# Nanobody substitutions against a winged helix-turn-helix protein

The target is a winged helix-turn-helix domain-containing protein from Nocardioides lijunqiniae.

Target sequence: MFDVQDVRLDPESRRAWRGAQEVVLSRKEFDLVHALISRAGDVVTRDELMREVWHTSFWTSSKTIDVHLGWVRRKLGDDPRAPHLITTVRGRGLRFETGERPTE

Starting nanobody, numbered sequentially along the chain: QVQLQESGGGLVQPGGSLRLSCAASGSTSGIVIMGWYRQAPGKQREQVATIDSGGDTDYADSVKGRFTISRDNAKNTVYLQMNSLKPEDTAVYYCNAAKALPGGGFTESWGQGTQVTVSS

Modelled complex:
């Protein structure tokens, strides 16, 4: 069970919540969130996400990540223009934010 | 702008089969994922199946083994073969296409929906 910023994710049952509300994620959406929240605070690269969620290297386009991220943000109530849960780290990958904001 | 045209819905007995089709037209360059969603009265819309441009699929657990999504890239068309239909499959089925945008983000297009009714 992972529990970060009011998001809970249970890998055994494959269930997820935002606050008190259960959120229904597709299999790919769940796997994307799982890869990020299990390493909350760290950047997960796009190559790592393609390998771990899509299980293949012959898919050279990472654009499927962007579509699935958009679906996840919508379901979790994360604003794509000012996200607080999952951020894009330019040139690196994605990060599930811990909710702590270090000064400078 | 992507336009989606659905066909193949109808009334069928339990245990029967239907095949849905969805043709995409218009600005189809950049479509990354196409798929099928369904909504029964009083319920939220749910994913049934998706397929990406390289053929990778994702299915809802409730339809796995009974439904098969496939695509014809030359025609920008996806199909949903629905076998062993149950009354619980009764819903409006919607086609969806998702495009990645330059600079990040995505857009979606939806069909008008086609009714599938499974009734004895």
């Amino acid at each position: 069970m992972f529990d970060v910023q009011d998001v809970r994710l249970d890998p055994e049952s494959r269930r997820a919540w935002r606050g008190a509300q259960e959120v229904v994620l597709s299999r790919k959406e769940f796997d994307l969130v799982h890869a990020l929240i299990s390493r909350a605070g760290d950047v997960v690269t796009r190559d790592e996400l393609m390998r771990e969620v899509w299980h293949t290297s012959f898919w050279t386009s990472s654009k499927t990540i962007d579509v699935h991220l958009g679906w996840v943000r919508r379901k979790l109530g994360d604003d794509p223009r000012a996200p607080h849960l999952i951020t894009t780290v330019r040139g690196r990958g994605l990060r599930f934010e811990t909710g702590e904001r270090p000064t400078e | 702008q992507v336009q989606l045209q659905e066909s193949g819905g109808g009334l069928v007995q339990p245990g029967g089969s239907l095949r849905l089709s969805c043709a995409a037209s218009g600005s189809t360059s950049g479509i990354v994922i196409m798929g099928w969603y369904r909504q029964a009265p009083g319920k939220q819309r749910e994913q049934v199946a998706t397929i990406d441009s390289g053929g990778d699929t994702d299915y809802a657990d409730s339809v796995k083994g009974r439904f098969t999504i496939s695509r014809d890239n030359a025609k920008n068309t996806v199909y949903l073969q629905m076998n062993s239909l149950k009354p619980e499959d009764t819903a409006v089925y919607y086609c969806n296409a998702a495009k990645a945008l330059p600079g990040g983000g995505f857009t979606e297009s939806w069909g008008q929906g086609t009714q599938v009714t499974v009734s004895s």

Every structure and binding effect described here is computed, not measured.

Step 1. Honestly, the Asp52Glu + Phe106Leu mutant looks like an improvement in predicted binding over the starting design. In the binder's CDR2, Asp52 has no steady contact, whereas Glu52 hydrogen-bonds to and packs against target Trp54 and Thr64. In CDR3, Leu106 covers the same helical patch as Phe106: target Val67, Gly70 and Trp71. Glutamate's extra reach is a plausible cause, though the pair shares the credit. This variant becomes the reference, the best design so far, on which new substitutions are made.

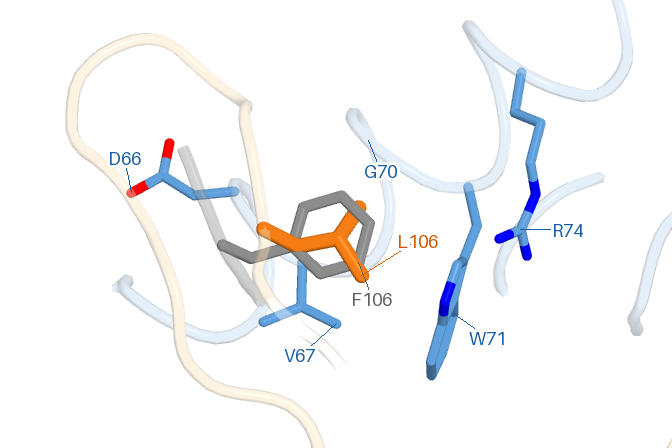
Phe106Leu near target Val67, Gly70 and Trp71, with the old side chain gray, the new one orange and target residues blue. Dashes in these pictures mark polar contacts in a single prediction; only those that persist from model to model count as bonds in the text.

Step 2. Benchmarked against the reference, the Glu52Val variant ranks far lower for predicted binding. Valine gives up target Trp54 and Thr64 and rests on Thr60 instead. Elsewhere, binder Asp58 stops packing on target Arg27, and binder Leu106 loses target Trp71. The site seems to need a long side chain that can hydrogen-bond, so Glu52 stays.

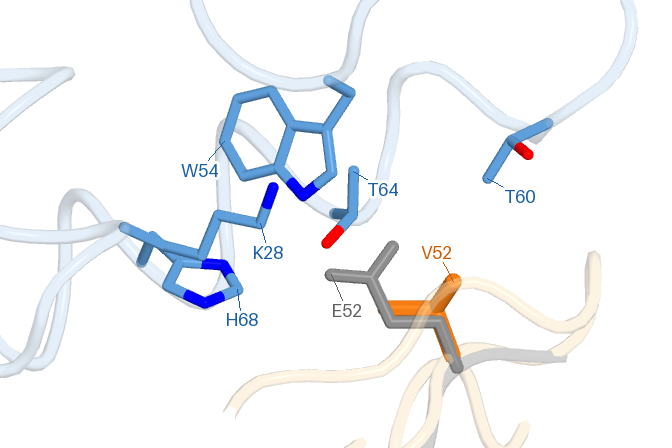
Glu52Val near target Trp54, Thr60 and Thr64.

Step 3. The computed outcome of Gly54Ser is a more stable complex with the target. Neither residue at this CDR2 position touches the target steadily, so contacts do not explain the gain. Serine is less flexible than glycine and might steady the loop. It joins the reference.

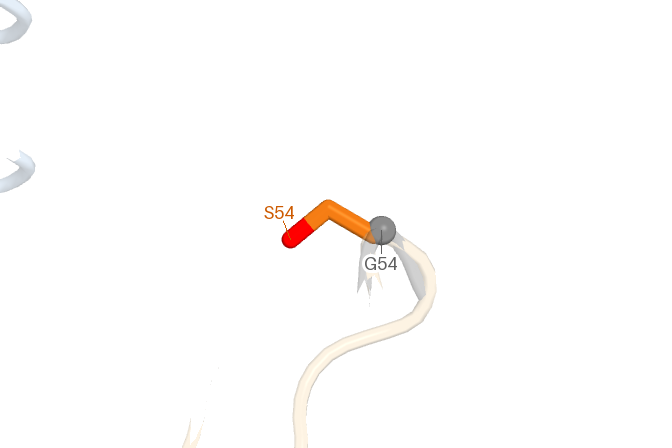
Gly54Ser, with no target residue close enough to be drawn.

Step 4. Predicted binding by the Gly104Lys + Glu108Lys variant trails the reference badly, and no reliable binding arrangement emerges. In the reference's CDR3, Gly104 only grazes target Asp66, Leu69, Gly70 and Arg73. Glu108 does much more, forming a salt bridge with target Arg74 while packing against and hydrogen-bonding to Trp71. Reversing its charge could turn attraction into repulsion. Both lysines are dropped.

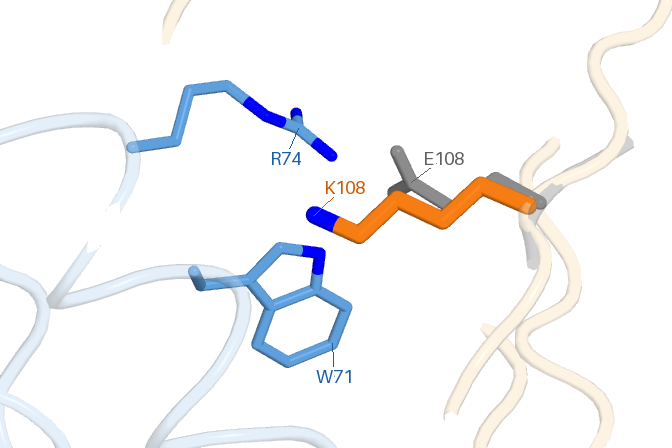
Glu108Lys laid onto the earlier design's pose, near target Trp71 and Arg74.

Step 5. The Ile33Pro + Asp58Asn mutant looks like a large setback in the prediction, with its placement on the target uncertain. Ile33, in CDR1, normally packs on target Val67 and Trp71. Asp58, in CDR2, packs on target Arg27 and Lys28, pairs with the arginine's charge and hydrogen-bonds to the lysine's backbone. Proline constrains the backbone and asparagine removes the charge, so either could be responsible. Neither is kept.

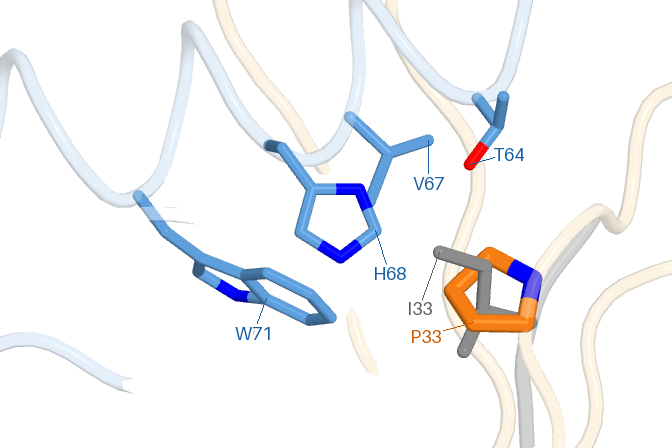
Ile33Pro near target Val67 and Trp71.

Step 6. Against the reference, Ala100Asn + Glu108Asp ranks far lower for predicted binding and cannot be positioned with confidence. Ala100, in CDR3, packs on target Lys63, where a larger polar group may fit poorly. Aspartate keeps the charge of Glu108 but is a carbon shorter, perhaps too short to engage both target Trp71 and Arg74. The reference stands.

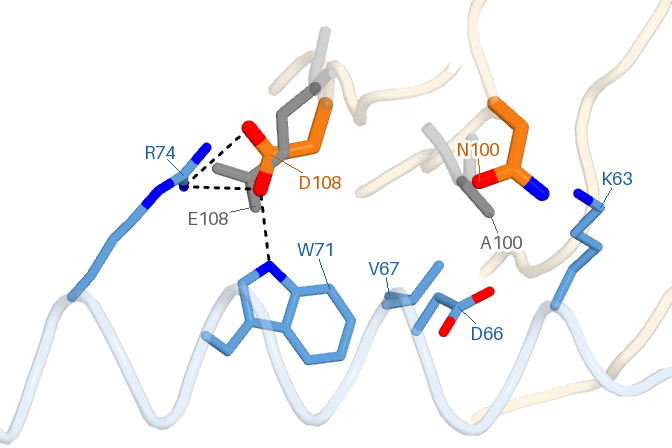
Glu108Asp and Ala100Asn near target Lys63, Trp71 and Arg74.

Step 7. Gly104Ser + Leu106Lys is predicted to destabilize the complex severely, leaving no dependable model of it. Lysine would put a charge on the nonpolar patch of target Val67, Gly70 and Trp71 that Leu106 covers, close to the positive Arg74. That seems costlier than serine at the lightly engaged position 104, but their effects are not separated. Both are discarded.

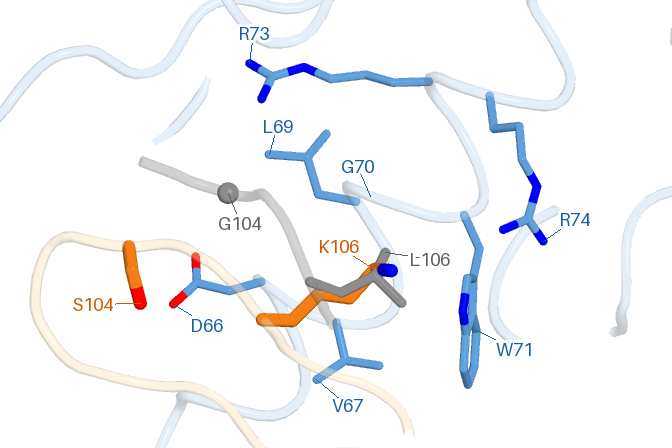
Leu106Lys and Gly104Ser near target Val67, Gly70, Trp71 and Arg74.

Step 8. Modelled binding by the Ile33Ala + Gly104His variant falls far behind the reference, and how it would sit is unresolved. Alanine removes most of the side chain that packs on target Val67 and Trp71, probably leaving a gap. Histidine adds a ring where glycine just brushes the target and may also contribute. Neither carries forward.

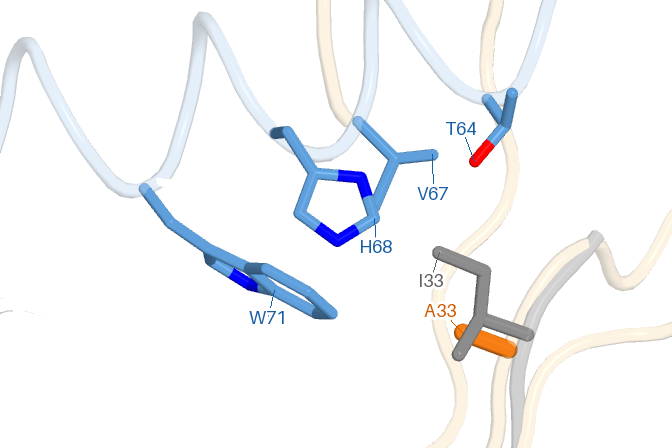
Ile33Ala near target Val67 and Trp71.

Step 9. Honestly, the Asp58Tyr + Glu108Val mutant looks much worse for predicted binding, with no trustworthy fit to the target. It removes the acids that pair with target Arg27 and Arg74, and valine cannot replace the hydrogen bond to target Trp71. Weakening two separate anchors at once would plausibly explain the loss. Both acids stay.

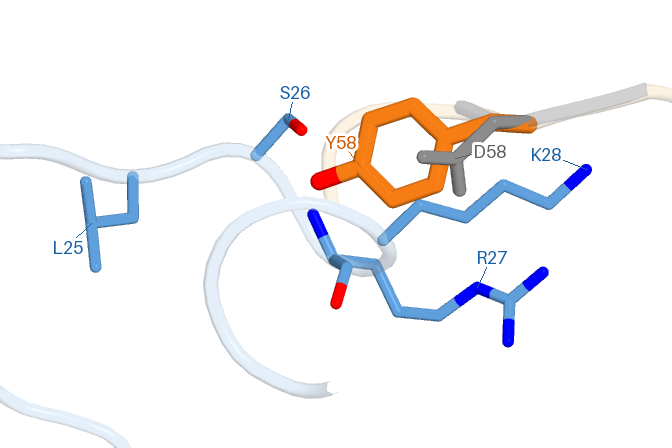
Asp58Tyr laid onto the earlier design's pose, near target Arg27 and Lys28.

Step 10. Compared with the reference, Ile33Arg + Gly104Lys ranks far lower for predicted binding and yields no convincing complex. Arginine brings a long, charged side chain to the spot where isoleucine meets target Val67 and Trp71, and burying a charge is usually costly. Lys104 again accompanies the loss of a well-engaged residue, so its own effect is unknown. The pair is rejected.

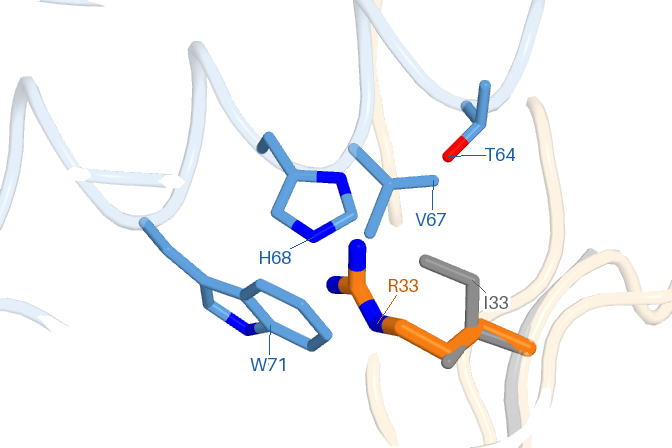
Ile33Arg laid onto the earlier design's pose, near target Val67 and Trp71.

Step 11. The predicted outcome of Asp58Gly + Gly103Asn is a greatly destabilized complex of uncertain geometry. Glycine strips away the side chain that engages target Arg27 and Lys28. Gly103, in CDR3, makes only glancing contact with target Arg73, so position 58 is the likelier cause, although asparagine could alter the loop's shape. The reference is unchanged.

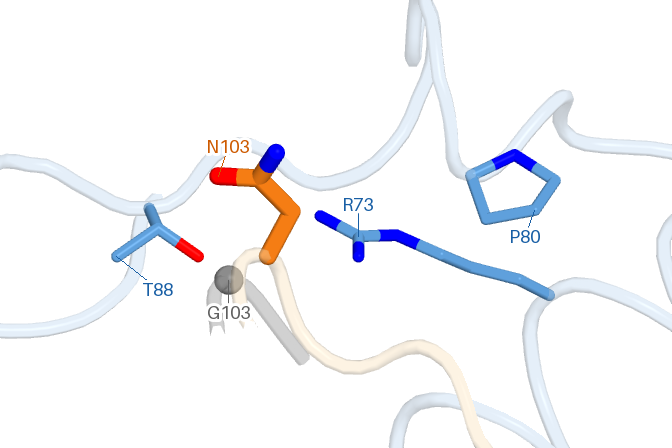
Gly103Asn near target Arg73, Pro80 and Thr88.

Step 12. Predicted binding by the Val32Ile + Ala100Val variant resembles that of the reference. In CDR1, Ile32 packs on target Lys63, Thr64 and Val67 just as valine does. Val100 shifts from target Lys63 to Asp66, and binder Ala98 gains contact with target Val67. These sites appear to accept a little more nonpolar bulk without rewarding it, and the pair is not adopted.

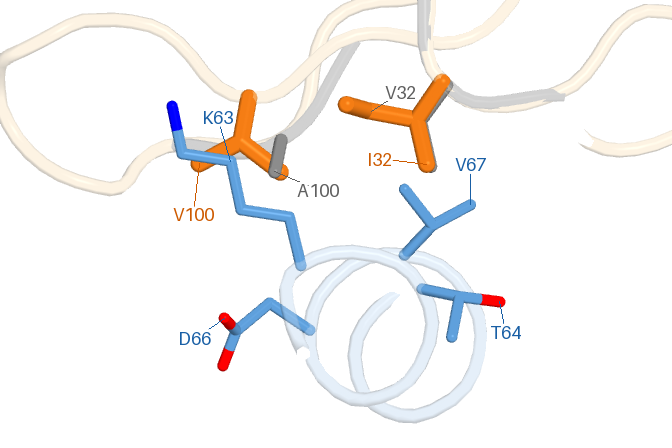
Val32Ile and Ala100Val near target Lys63, Thr64, Asp66 and Val67.

Step 13. The Asp56Ser + Gly104Arg mutant looks like an advance in predicted binding. In CDR2, Ser56 replaces a salt bridge to target Lys28 with a hydrogen bond. Arg104 has no steady contact, while binder Ala100 moves from target Lys63 to Asp66. The contacts do not readily explain the gain, though removing one of the clustered CDR2 acids might ease repulsion among them. Both substitutions enter the reference.

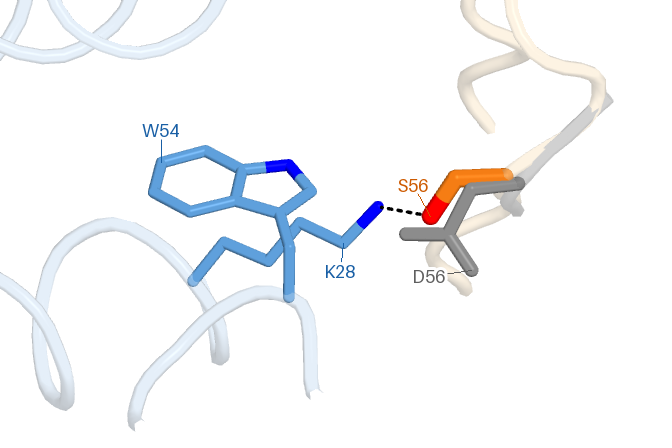
Asp56Ser near target Lys28 and Trp54.

Step 14. Benchmarked against this reference, the Asp58Tyr variant ranks far lower for predicted binding and has no credible docked arrangement. Here the substitution is alone, so it suffices for the loss. A bulky, neutral ring apparently cannot stand in for a small acid that pairs with target Arg27 and hydrogen-bonds to the Lys28 backbone. Asp58 stays.

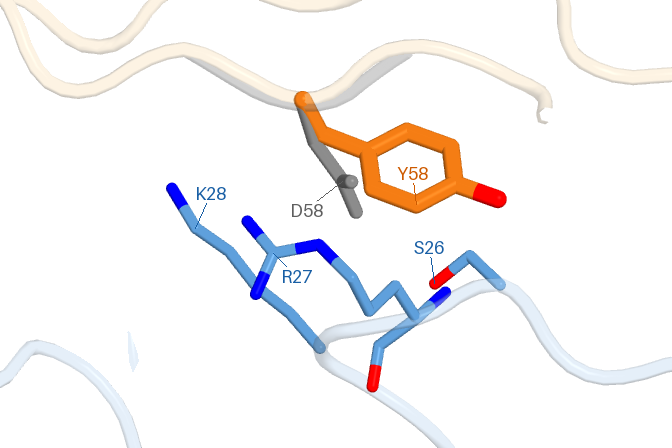
Asp58Tyr laid onto the earlier design's pose, near target Ser26, Arg27 and Lys28.

Step 15. Val32Ile + Ile33Gly is computed to destabilize the complex sharply, and the binder's position becomes unclear. Ile32 is tolerated in step 12, where it keeps valine's contacts. Suspicion therefore falls on Gly33, which has no side chain to pack on target Val67 and Trp71. Neither is retained.

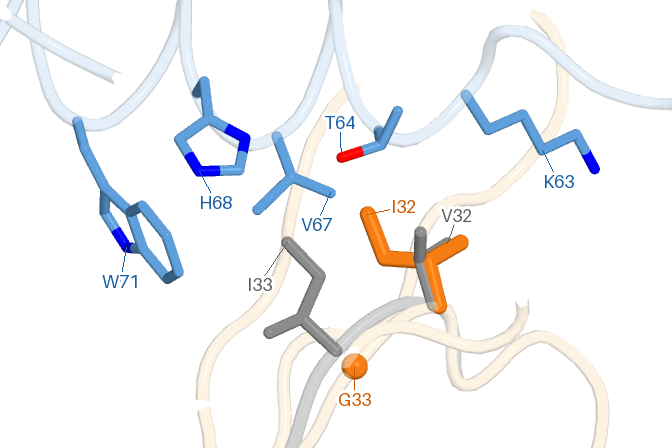
Val32Ile and Ile33Gly laid onto the earlier design's pose, near target Lys63, Thr64, Val67 and Trp71.

Step 16. Expected binding by the Glu52Ile + Ser56Met variant trails the reference by a wide margin. Glu52 by now has a salt bridge to target Lys28 as well as its hydrogen bonds to Trp54 and Thr64, but isoleucine keeps only the packing on Thr64. Met56 trades the hydrogen bond to target Lys28 for packing on Trp54 and Thr56, and binder Thr57 loses its backbone hydrogen bond to that lysine. As in step 2, nonpolar contact seems a poor replacement for this polar network. Both are dropped.

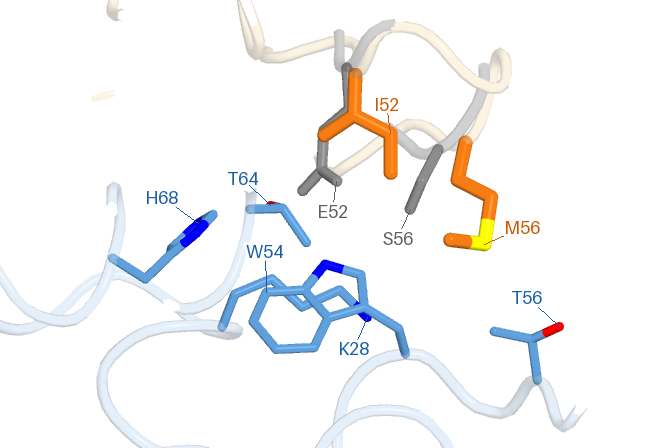
Glu52Ile and Ser56Met near target Lys28, Trp54, Thr56 and Thr64.

Step 17. Honestly, the Gly105Asp + Leu106Phe mutant looks like a wash in predicted binding. CDR3 position 105 makes no steady contact either way, and Phe106 covers target Val67, Gly70 and Trp71 as leucine does. Binder Ala98 replaces Val32 on target Val67, binder Ala100 returns from target Asp66 to Lys63, and binder Arg104 nears the like-charged target Arg46. The reference stands, and the apparent tolerance of either residue at 106 hints that Glu52 drives the gain in step 1.

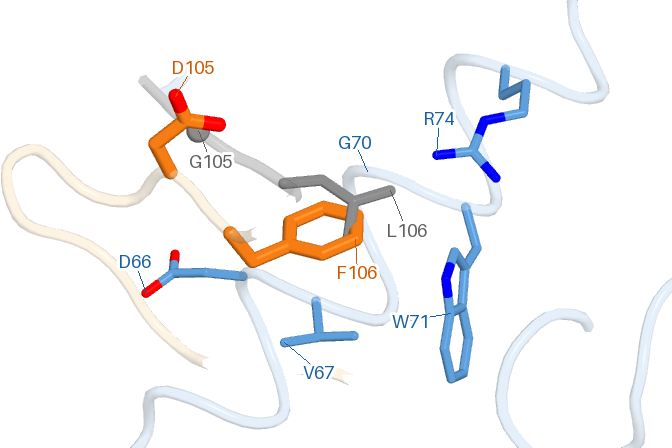
Leu106Phe and Gly105Asp near target Val67, Gly70 and Trp71.

Step 18. Against the reference, the Asp58Glu variant ranks about equally for predicted binding. Glutamate loses the salt bridge to target Arg27 but packs on Arg27 and Lys28 and hydrogen-bonds to the backbone of both. Binder Thr57 loses its backbone hydrogen bond to target Lys28. The exchanges seem to cancel, suggesting that either acid can serve here. Asp58 is kept.

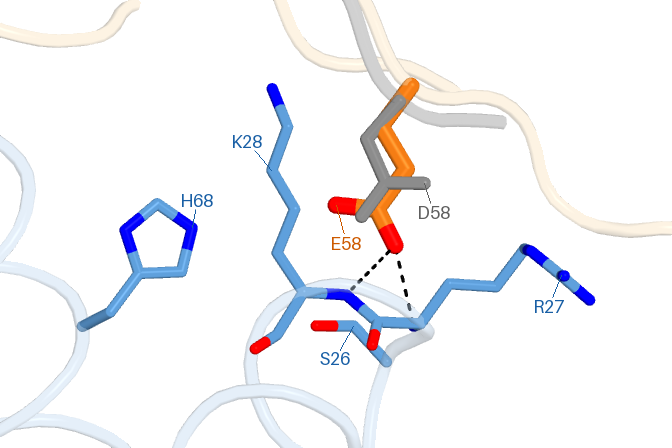
Asp58Glu near target Arg27 and Lys28.

The best design overall comes from step 13 and carries Asp52Glu + Gly54Ser + Asp56Ser + Gly104Arg + Phe106Leu. Its predicted binding is far better than the starting design's, and its interface is modelled with confidence.

Final sequence: QVQLQESGGGLVQPGGSLRLSCAASGSTSGIVIMGWYRQAPGKQREQVATIESSGSTDYADSVKGRFTISRDNAKNTVYLQMNSLKPEDTAVYYCNAAKALPGRGLTESWGQGTQVTVSS

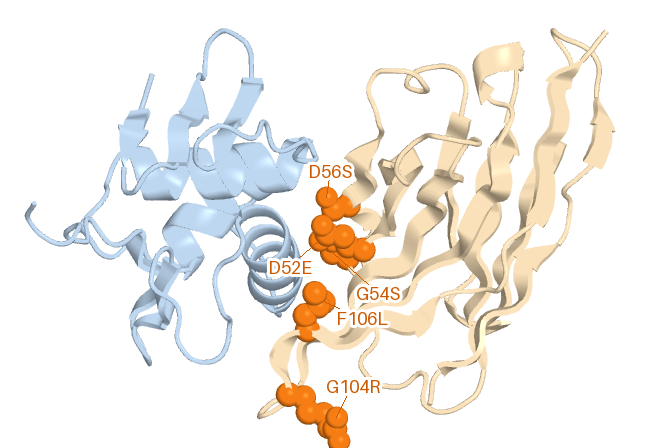
The whole final complex, with the target pale blue, the binder pale orange and side chains that differ from the start as orange spheres.

For this target, the predictions favor nonpolar packing flanked by acids. The target's helical patch at Val67 and Trp71 suits isoleucine at binder position 33 and leucine or phenylalanine at 106. Modest nonpolar residues serve at 32 and 100, against the target's Lys63 to Val67 stretch. On one side, binder Glu108 engages target Trp71 and Arg74. On the other, binder Glu52 reaches target Lys28, Trp54 and Thr64, while aspartate or glutamate at 58 meets target Arg27 and Lys28. Serine at 54 is also favored, as is Ser56 together with Arg104, for reasons the contacts leave open.

The predictions argue most directly against a branched nonpolar residue at 52 and tyrosine at 58. On evidence from paired substitutions only, they also disfavor shrinking Ile33 or making it proline, placing a positive charge at 33 or 106, removing the acid at 58, and shortening, neutralizing or reversing the charge of Glu108.